A tryptophan on a β-strand, beside a helix, is the landmark of this site on an EthD domain-containing protein from Actinomycetes. The binder is a nanobody. Every structure here is a model, so read each effect on binding as a prediction.

Target sequence: MSYQISVCYGTPDDPAAFDEYYRTTHVPLAAKVPGLAGLSWGKCRSLDGSEPQFYAVAQLRFATEADLQQALASPEMKAAGKDVRNFATGGASMFVQQLESPLS

Starting nanobody: EVQLVESGGGLVQPGGSLRLSCAASGVTGSIVLVGWFRQAPGKGREFVATHPSRAGVVRTNYADSVKGRFTISRDNAGNSVYLQMNSLRAEDTAVYYCLFVVDYSSDSIDLRFYWGQGTQVTVSS

Predicted complex (target, then binder):
Amino acid sequence: MSYQISVCYGTPDDPAAFDEYYRTTHVPLAAKVPGLAGLSWGKCRSLDGSEPQFYAVAQLRFATEADLQQALASPEMKAAGKDVRNFATGGASMFVQQLESPLS
Amino acid sequence: EVQLVESGGGLVQPGGSLRLSCAASGVTGSIVLVGWFRQAPGKGREFVATHPSRAGVVRTNYADSVKGRFTISRDNAGNSVYLQMNSLRAEDTAVYYCLFVVDYSSDSIDLRFYWGQGTQVTVSS
Repeated sequence: MSYQISVCYGTPDDPAAFDEYYRTTHVPLAAKVPGLAGLSWGKCRSLDGSEPQFYAVAQLRFATEADLQQALASPEMKAAGKDVRNFATGGASMFVQQLESPLS
Repeated sequence: EVQLVESGGGLVQPGGSLRLSCAASGVTGSIVLVGWFRQAPGKGREFVATHPSRAGVVRTNYADSVKGRFTISRDNAGNSVYLQMNSLRAEDTAVYYCLFVVDYSSDSIDLRFYWGQGTQVTVSS
């Protein structure tokens, strides 16, 4: 079993500024969160070419529930969460998943 | 396969020094961040220091409890990270884990976090 926090970002006022800030400022803050196994982020595109529901989606992955709970309680996660307001002008929706065991 | 080899832990008296080393092999992605965390008995893993591996706005960061006493560094090839620990205190006693964060994407972000197995540091009279 593994666990994931997903963050879905709405279209920001300035996409280039969002991308720059996320890569250069937000990610290093998020990387301080204890117990991360992975962090992925990417811009979305619709399969039919229309405007996607979300501009970008990020995933913070944890190997165990204990790692997730420590991360959620950490000051580093609080700091990363507060930083979202500095770049996510289109909003952010966040949620947690318990994932099925990896195939490998 | 990414492998991390930590070394340099041990027993030292208060006020003493230790130098931790961590060497990575098998890395096929771009190393973007290296660092050290620690875990004292009965506590969660906590941040100690990070060092950026690529040019950018991210700078070296330290936990407040170690600023001025610990120095993180890396070699130019980026495959090794070091932690020089000076003026050690009993509260620094912990298992120290190195961290390599590797990006596997060229046009987005796909970070993998590789943790060492840990090296024990004990500060005791």

Numbering runs sequentially along each chain and follows no antibody scheme. The nanobody's CDR3 lies along the target strand from A37 to that tryptophan, W41, pairing backbone to backbone. CDR2 faces the helix carrying target R23, T24 and P28, while framework residues cover target K32 and P34. Each step modifies the current lead, initially the starting design.

What does I109G, in CDR3, do? It is computed to be unfavorable. The isoleucine rests against target Y22, R23 and W41 and hydrogen-bonds to the W41 backbone. With glycine, no reliable pose emerges, probably because it removes that nonpolar packing and loosens the chain.

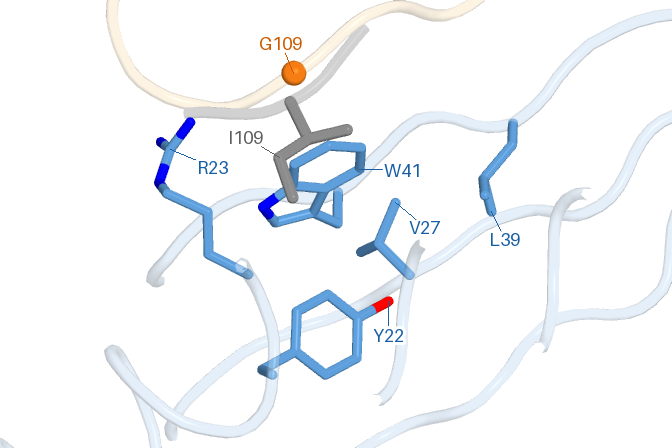
I109G near target Y22, R23 and W41, with the old side chain gray, the new one orange and target residues blue. Throughout, dashed lines are the polar contacts of just the one model drawn; only those that persist from model to model count as bonds in the text.

How does D110L+L111A compare? The variant is a poorer predicted binder. Binder D110 hydrogen-bonds to target S40 and forms a salt bridge with R61, while binder L111 lies against target L39 and pairs with its backbone. Leucine cannot make the aspartate's polar bonds, and alanine offers less surface than leucine. The pose becomes uncertain, and either replacement could be responsible.

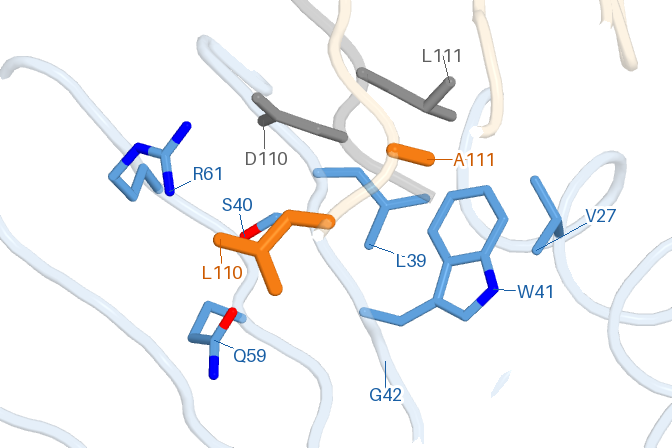
D110L+L111A near target L39, S40 and R61.

What about D110M alone? The calculation disfavors it. Methionine is flexible and uncharged, and the variant has no dependable placement. Losing the bonds to target S40 and R61 may matter in this design, where binder R112 also brings a positive charge close to R61.

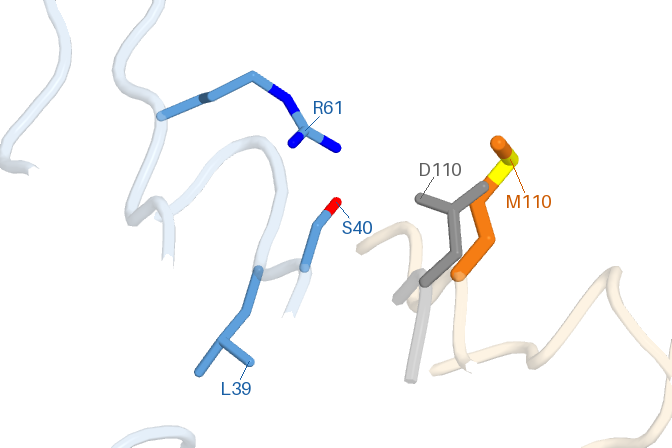
D110M, laid onto the earlier pose, near target L39, S40 and R61.

How does D110S+F113Y fare? The pair is predicted to be harmful. Binder F113, in CDR3, nestles against target A31, L36, A37 and G38 and bonds to the A37 backbone. Tyrosine brings a hydroxyl to this largely nonpolar patch, while serine gives up the charge at 110. The complex is no longer modeled with confidence, and the two effects cannot be separated.

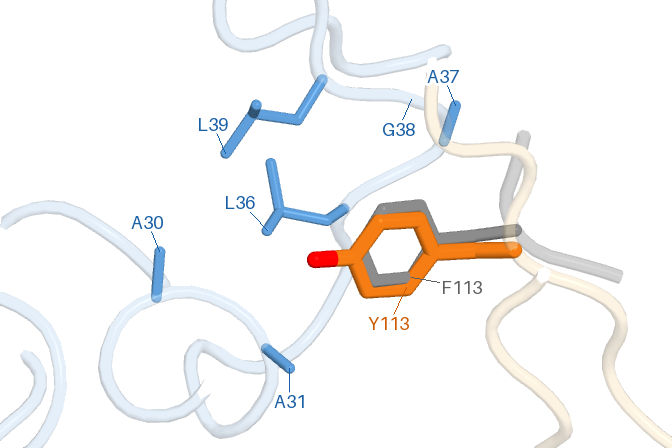
F113Y, from D110S+F113Y, near target A31, L36, A37 and G38.

What follows from L111E+R112W? Expect a weaker binder. Tryptophan removes the positive charge near target R61 but adds bulk, and glutamate puts a charge where leucine touched target L39. Either could explain why the model finds no settled pose.

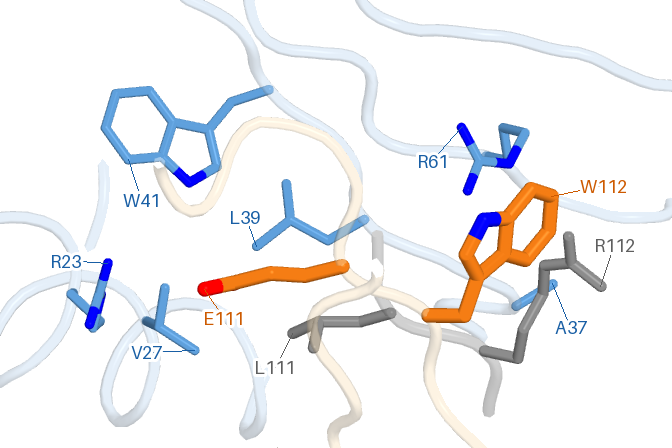
L111E+R112W near target L39, W41 and R61.

What if the replacements are I109L+L111I? These are computed to be unfavorable. Size and hydrophobicity stay the same, with only the branch points moving, yet the placement on target Y22, R23, W41 and L39 becomes doubtful. Shape seems to matter at one or both positions.

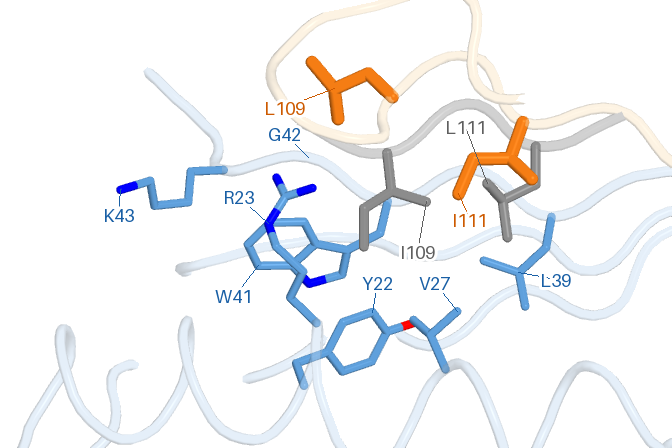
I109L+L111I, laid onto the earlier pose, near target Y22, R23, L39 and W41.

What is the effect of I109Y? It gives a poorer predicted binder, without a trustworthy pose. A ring might seem a natural partner for target Y22 and W41, but the space that holds isoleucine may not accept a long, flat side chain.

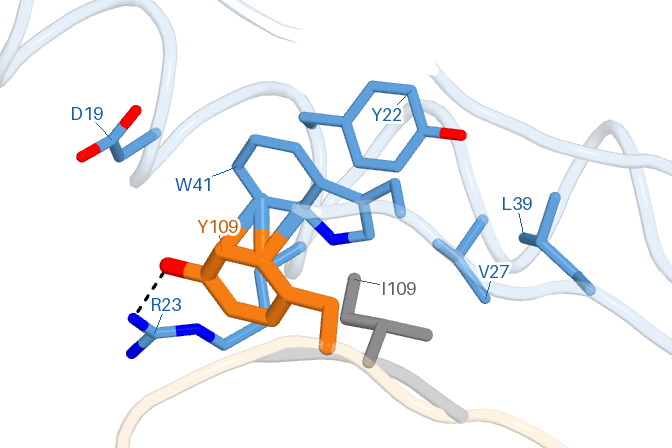
I109Y near target Y22, R23 and W41.

How does R112E, in CDR3, perform? It is predicted to be helpful and becomes the current lead. The binder's arginine sat near target R61, like charge against like. Glutamate forms a salt bridge with R61 instead, and turning repulsion into attraction is the likely source of the gain.

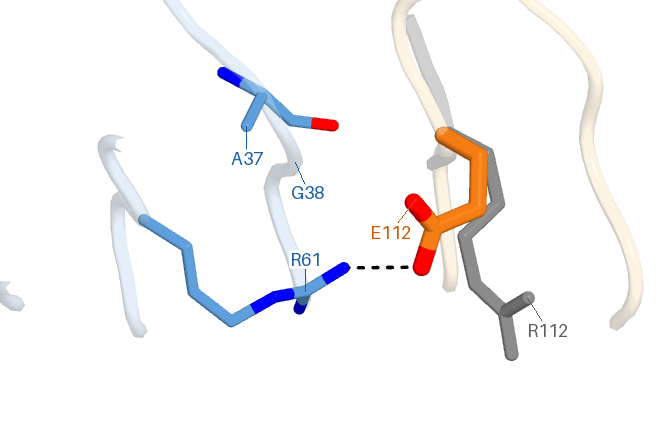
R112E near target A37, G38 and R61.

With E112 in place, what does I109F do? The calculation strongly disfavors it, and the fit against target Y22, R23 and W41 gives way to an uncertain pose. Phenylalanine lacks tyrosine's hydroxyl, so polarity alone cannot explain the losses at 109. Together with glycine, the two rings suggest a need for a medium-sized aliphatic side chain.

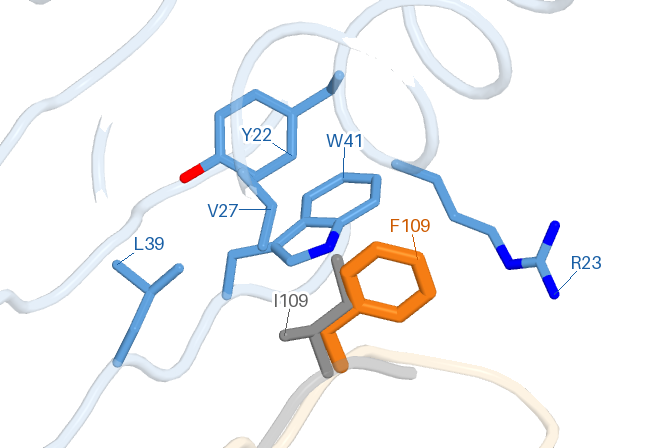
I109F near target Y22, R23 and W41.

What happens with L111I by itself? The result is a much poorer predicted binder that cannot be placed reliably. Isoleucine branches closer to the backbone, which may spoil leucine's fit against target L39. This replacement could account for the earlier loss with I109L+L111I, leaving the effect of I109L unknown.

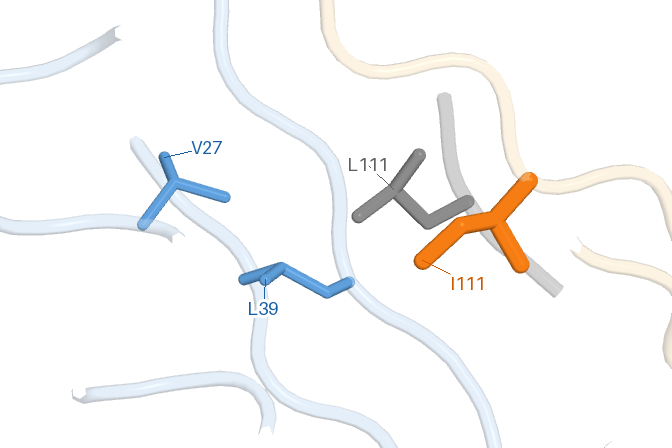
L111I near target V27 and L39.

How is F113W judged? It is computed to be highly unfavorable. Phenylalanine fits against target A31, L36, A37 and G38, whereas the tryptophan variant has no convincing pose. The larger ring probably crowds a patch lying close to the target's backbone.

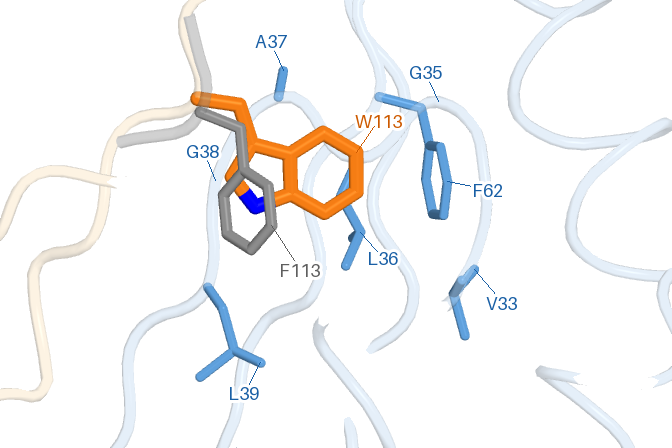
F113W, laid onto the earlier pose, near target L36, A37 and G38.

And L111Q? A much weaker binder is expected, with its position on the target unresolved. Glutamine is near leucine in size but presents a polar amide to target L39. Taken with isoleucine, this suggests that position 111 needs both leucine's shape and its nonpolar surface.

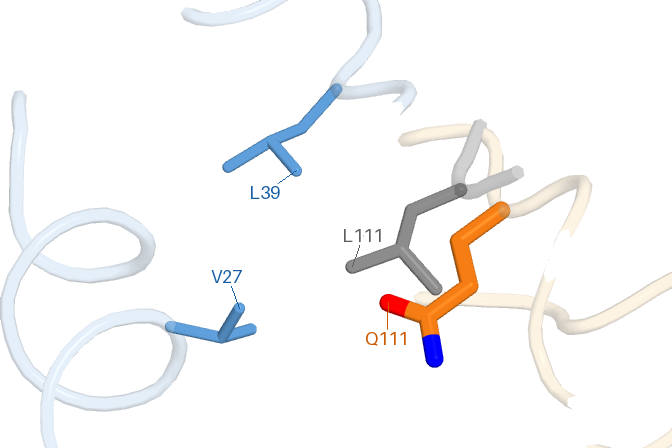
L111Q, laid onto the earlier pose, near target V27 and L39.

What comes of D110F? It is predicted to be harmless but no real improvement, so the current lead keeps aspartate. In this lead, D110 still hydrogen-bonds to target S40, but the salt bridge to R61 comes from E112. Phenylalanine trades the hydrogen bond for packing on S40, and binder L111 gains a hydrogen bond to R61 involving backbone. The earlier replacements at 110 all had R112 nearby, so E112 may make the aspartate dispensable, though the side chains tested also differ.

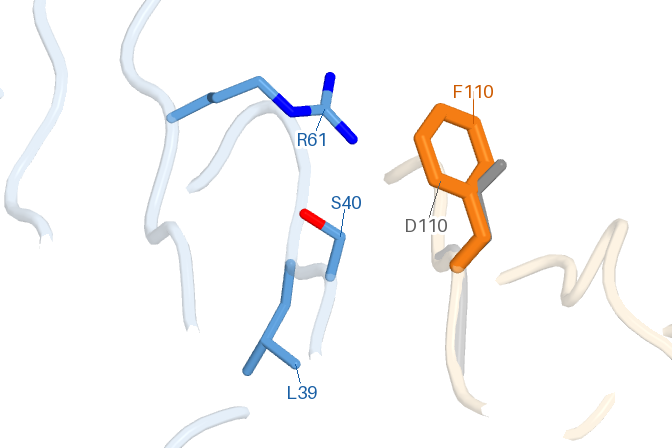
D110F near target L39, S40 and R61.

What does L33F do in CDR1? It is predicted to be very harmful. The leucine only grazes target A31, yet with phenylalanine the pose is no longer dependable. So light a contact explains little, although the ring may be too bulky between the nanobody and the helix.

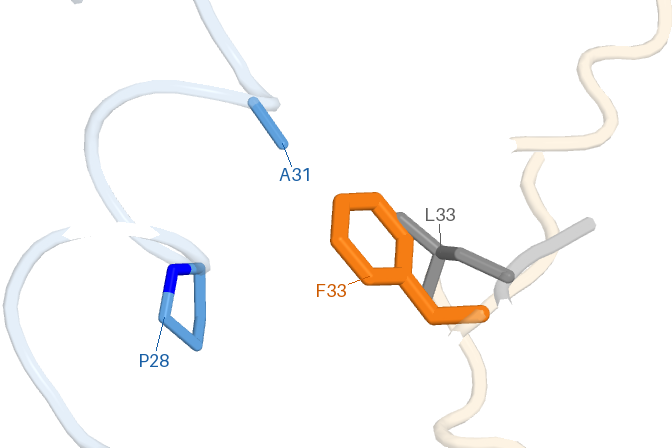
L33F near target P28 and A31.

How about L33I at the same position? The calculation strongly favors it, and it joins E112 in the current lead. Isoleucine brushes target P28 as well as A31. These faint contacts do not account for so large a gain. Its β-branched shape might steady the nanobody's own structure.

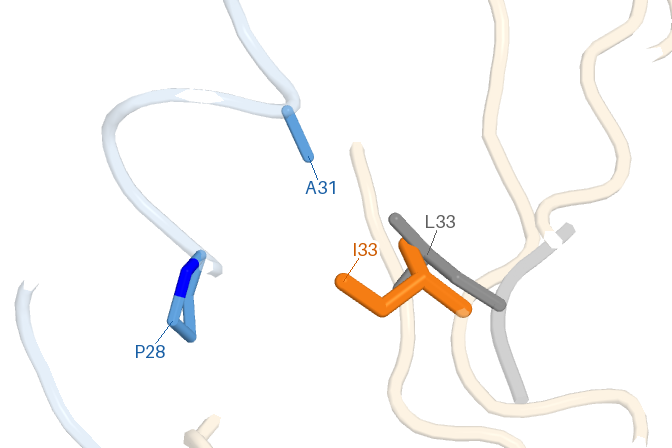
L33I near target P28 and A31.

What is the outcome of P52V+R54F, in CDR2? The variant is a better predicted binder and becomes the current lead. Neither old residue touches the target consistently in the preceding lead, though binder R54 lay near the like-charged target R23 at the start. Now V52 rests on target P28, and F54 lies against R23 and V27. Binder A55 also meets R23, while framework R45 gains packing on target P34 and F47 a backbone hydrogen bond to E76. Nonpolar cover for the helix plausibly helps, but neither replacement can be credited alone.

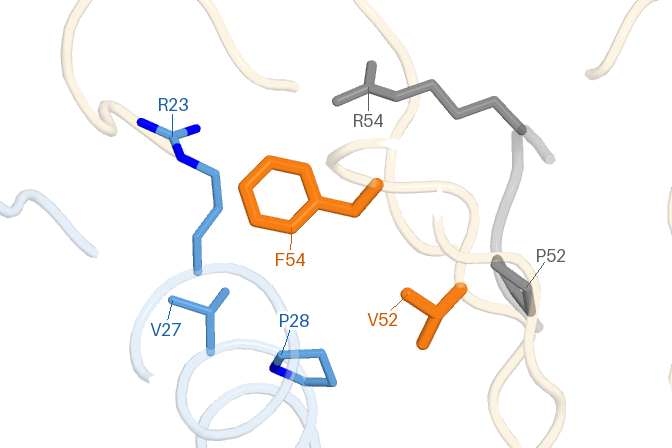
P52V+R54F, with the old binder laid onto the new pose, near target R23, V27 and P28.

The best design overall carries L33I+P52V+R54F+R112E. It is a far better predicted binder than the start, with a confidently modeled interface.

Final nanobody: EVQLVESGGGLVQPGGSLRLSCAASGVTGSIVIVGWFRQAPGKGREFVATHVSFAGVVRTNYADSVKGRFTISRDNAGNSVYLQMNSLRAEDTAVYYCLFVVDYSSDSIDLEFYWGQGTQVTVSS

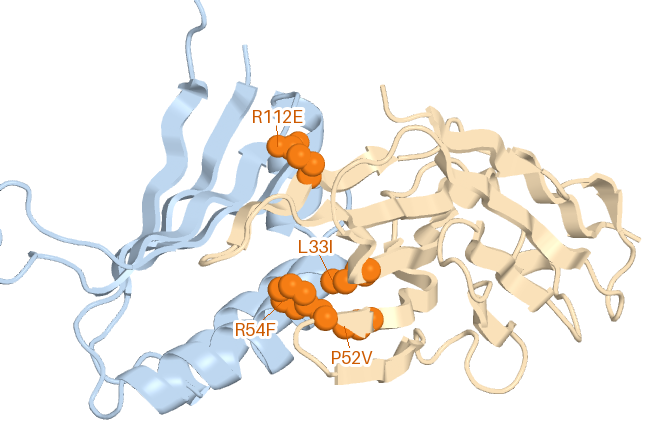
The final complex, with the target pale blue, the binder pale orange and the side chains that differ from the start as orange spheres.

What, then, does this target want? The predictions favor a CDR3 paired with the backbone of target A37, L39 and W41 and carrying closely fitted nonpolar side chains: isoleucine at 109 against Y22, R23 and W41, leucine at 111 against L39, and phenylalanine at 113 over A31 and L36 to G38. They favor a negative charge at binder 112, facing target R61. With that in place, position 110 accepts aspartate or phenylalanine beside target S40.

Along the target helix, they favor isoleucine at binder 33 and valine at 52 together with phenylalanine at 54. Framework F37, R45, F47 and W115 complete the modeled interface, though none is varied here. The calculations argue against glycine or an aromatic ring at 109, isoleucine or glutamine at 111, tryptophan at 113, phenylalanine at 33, and a positive charge facing target R61.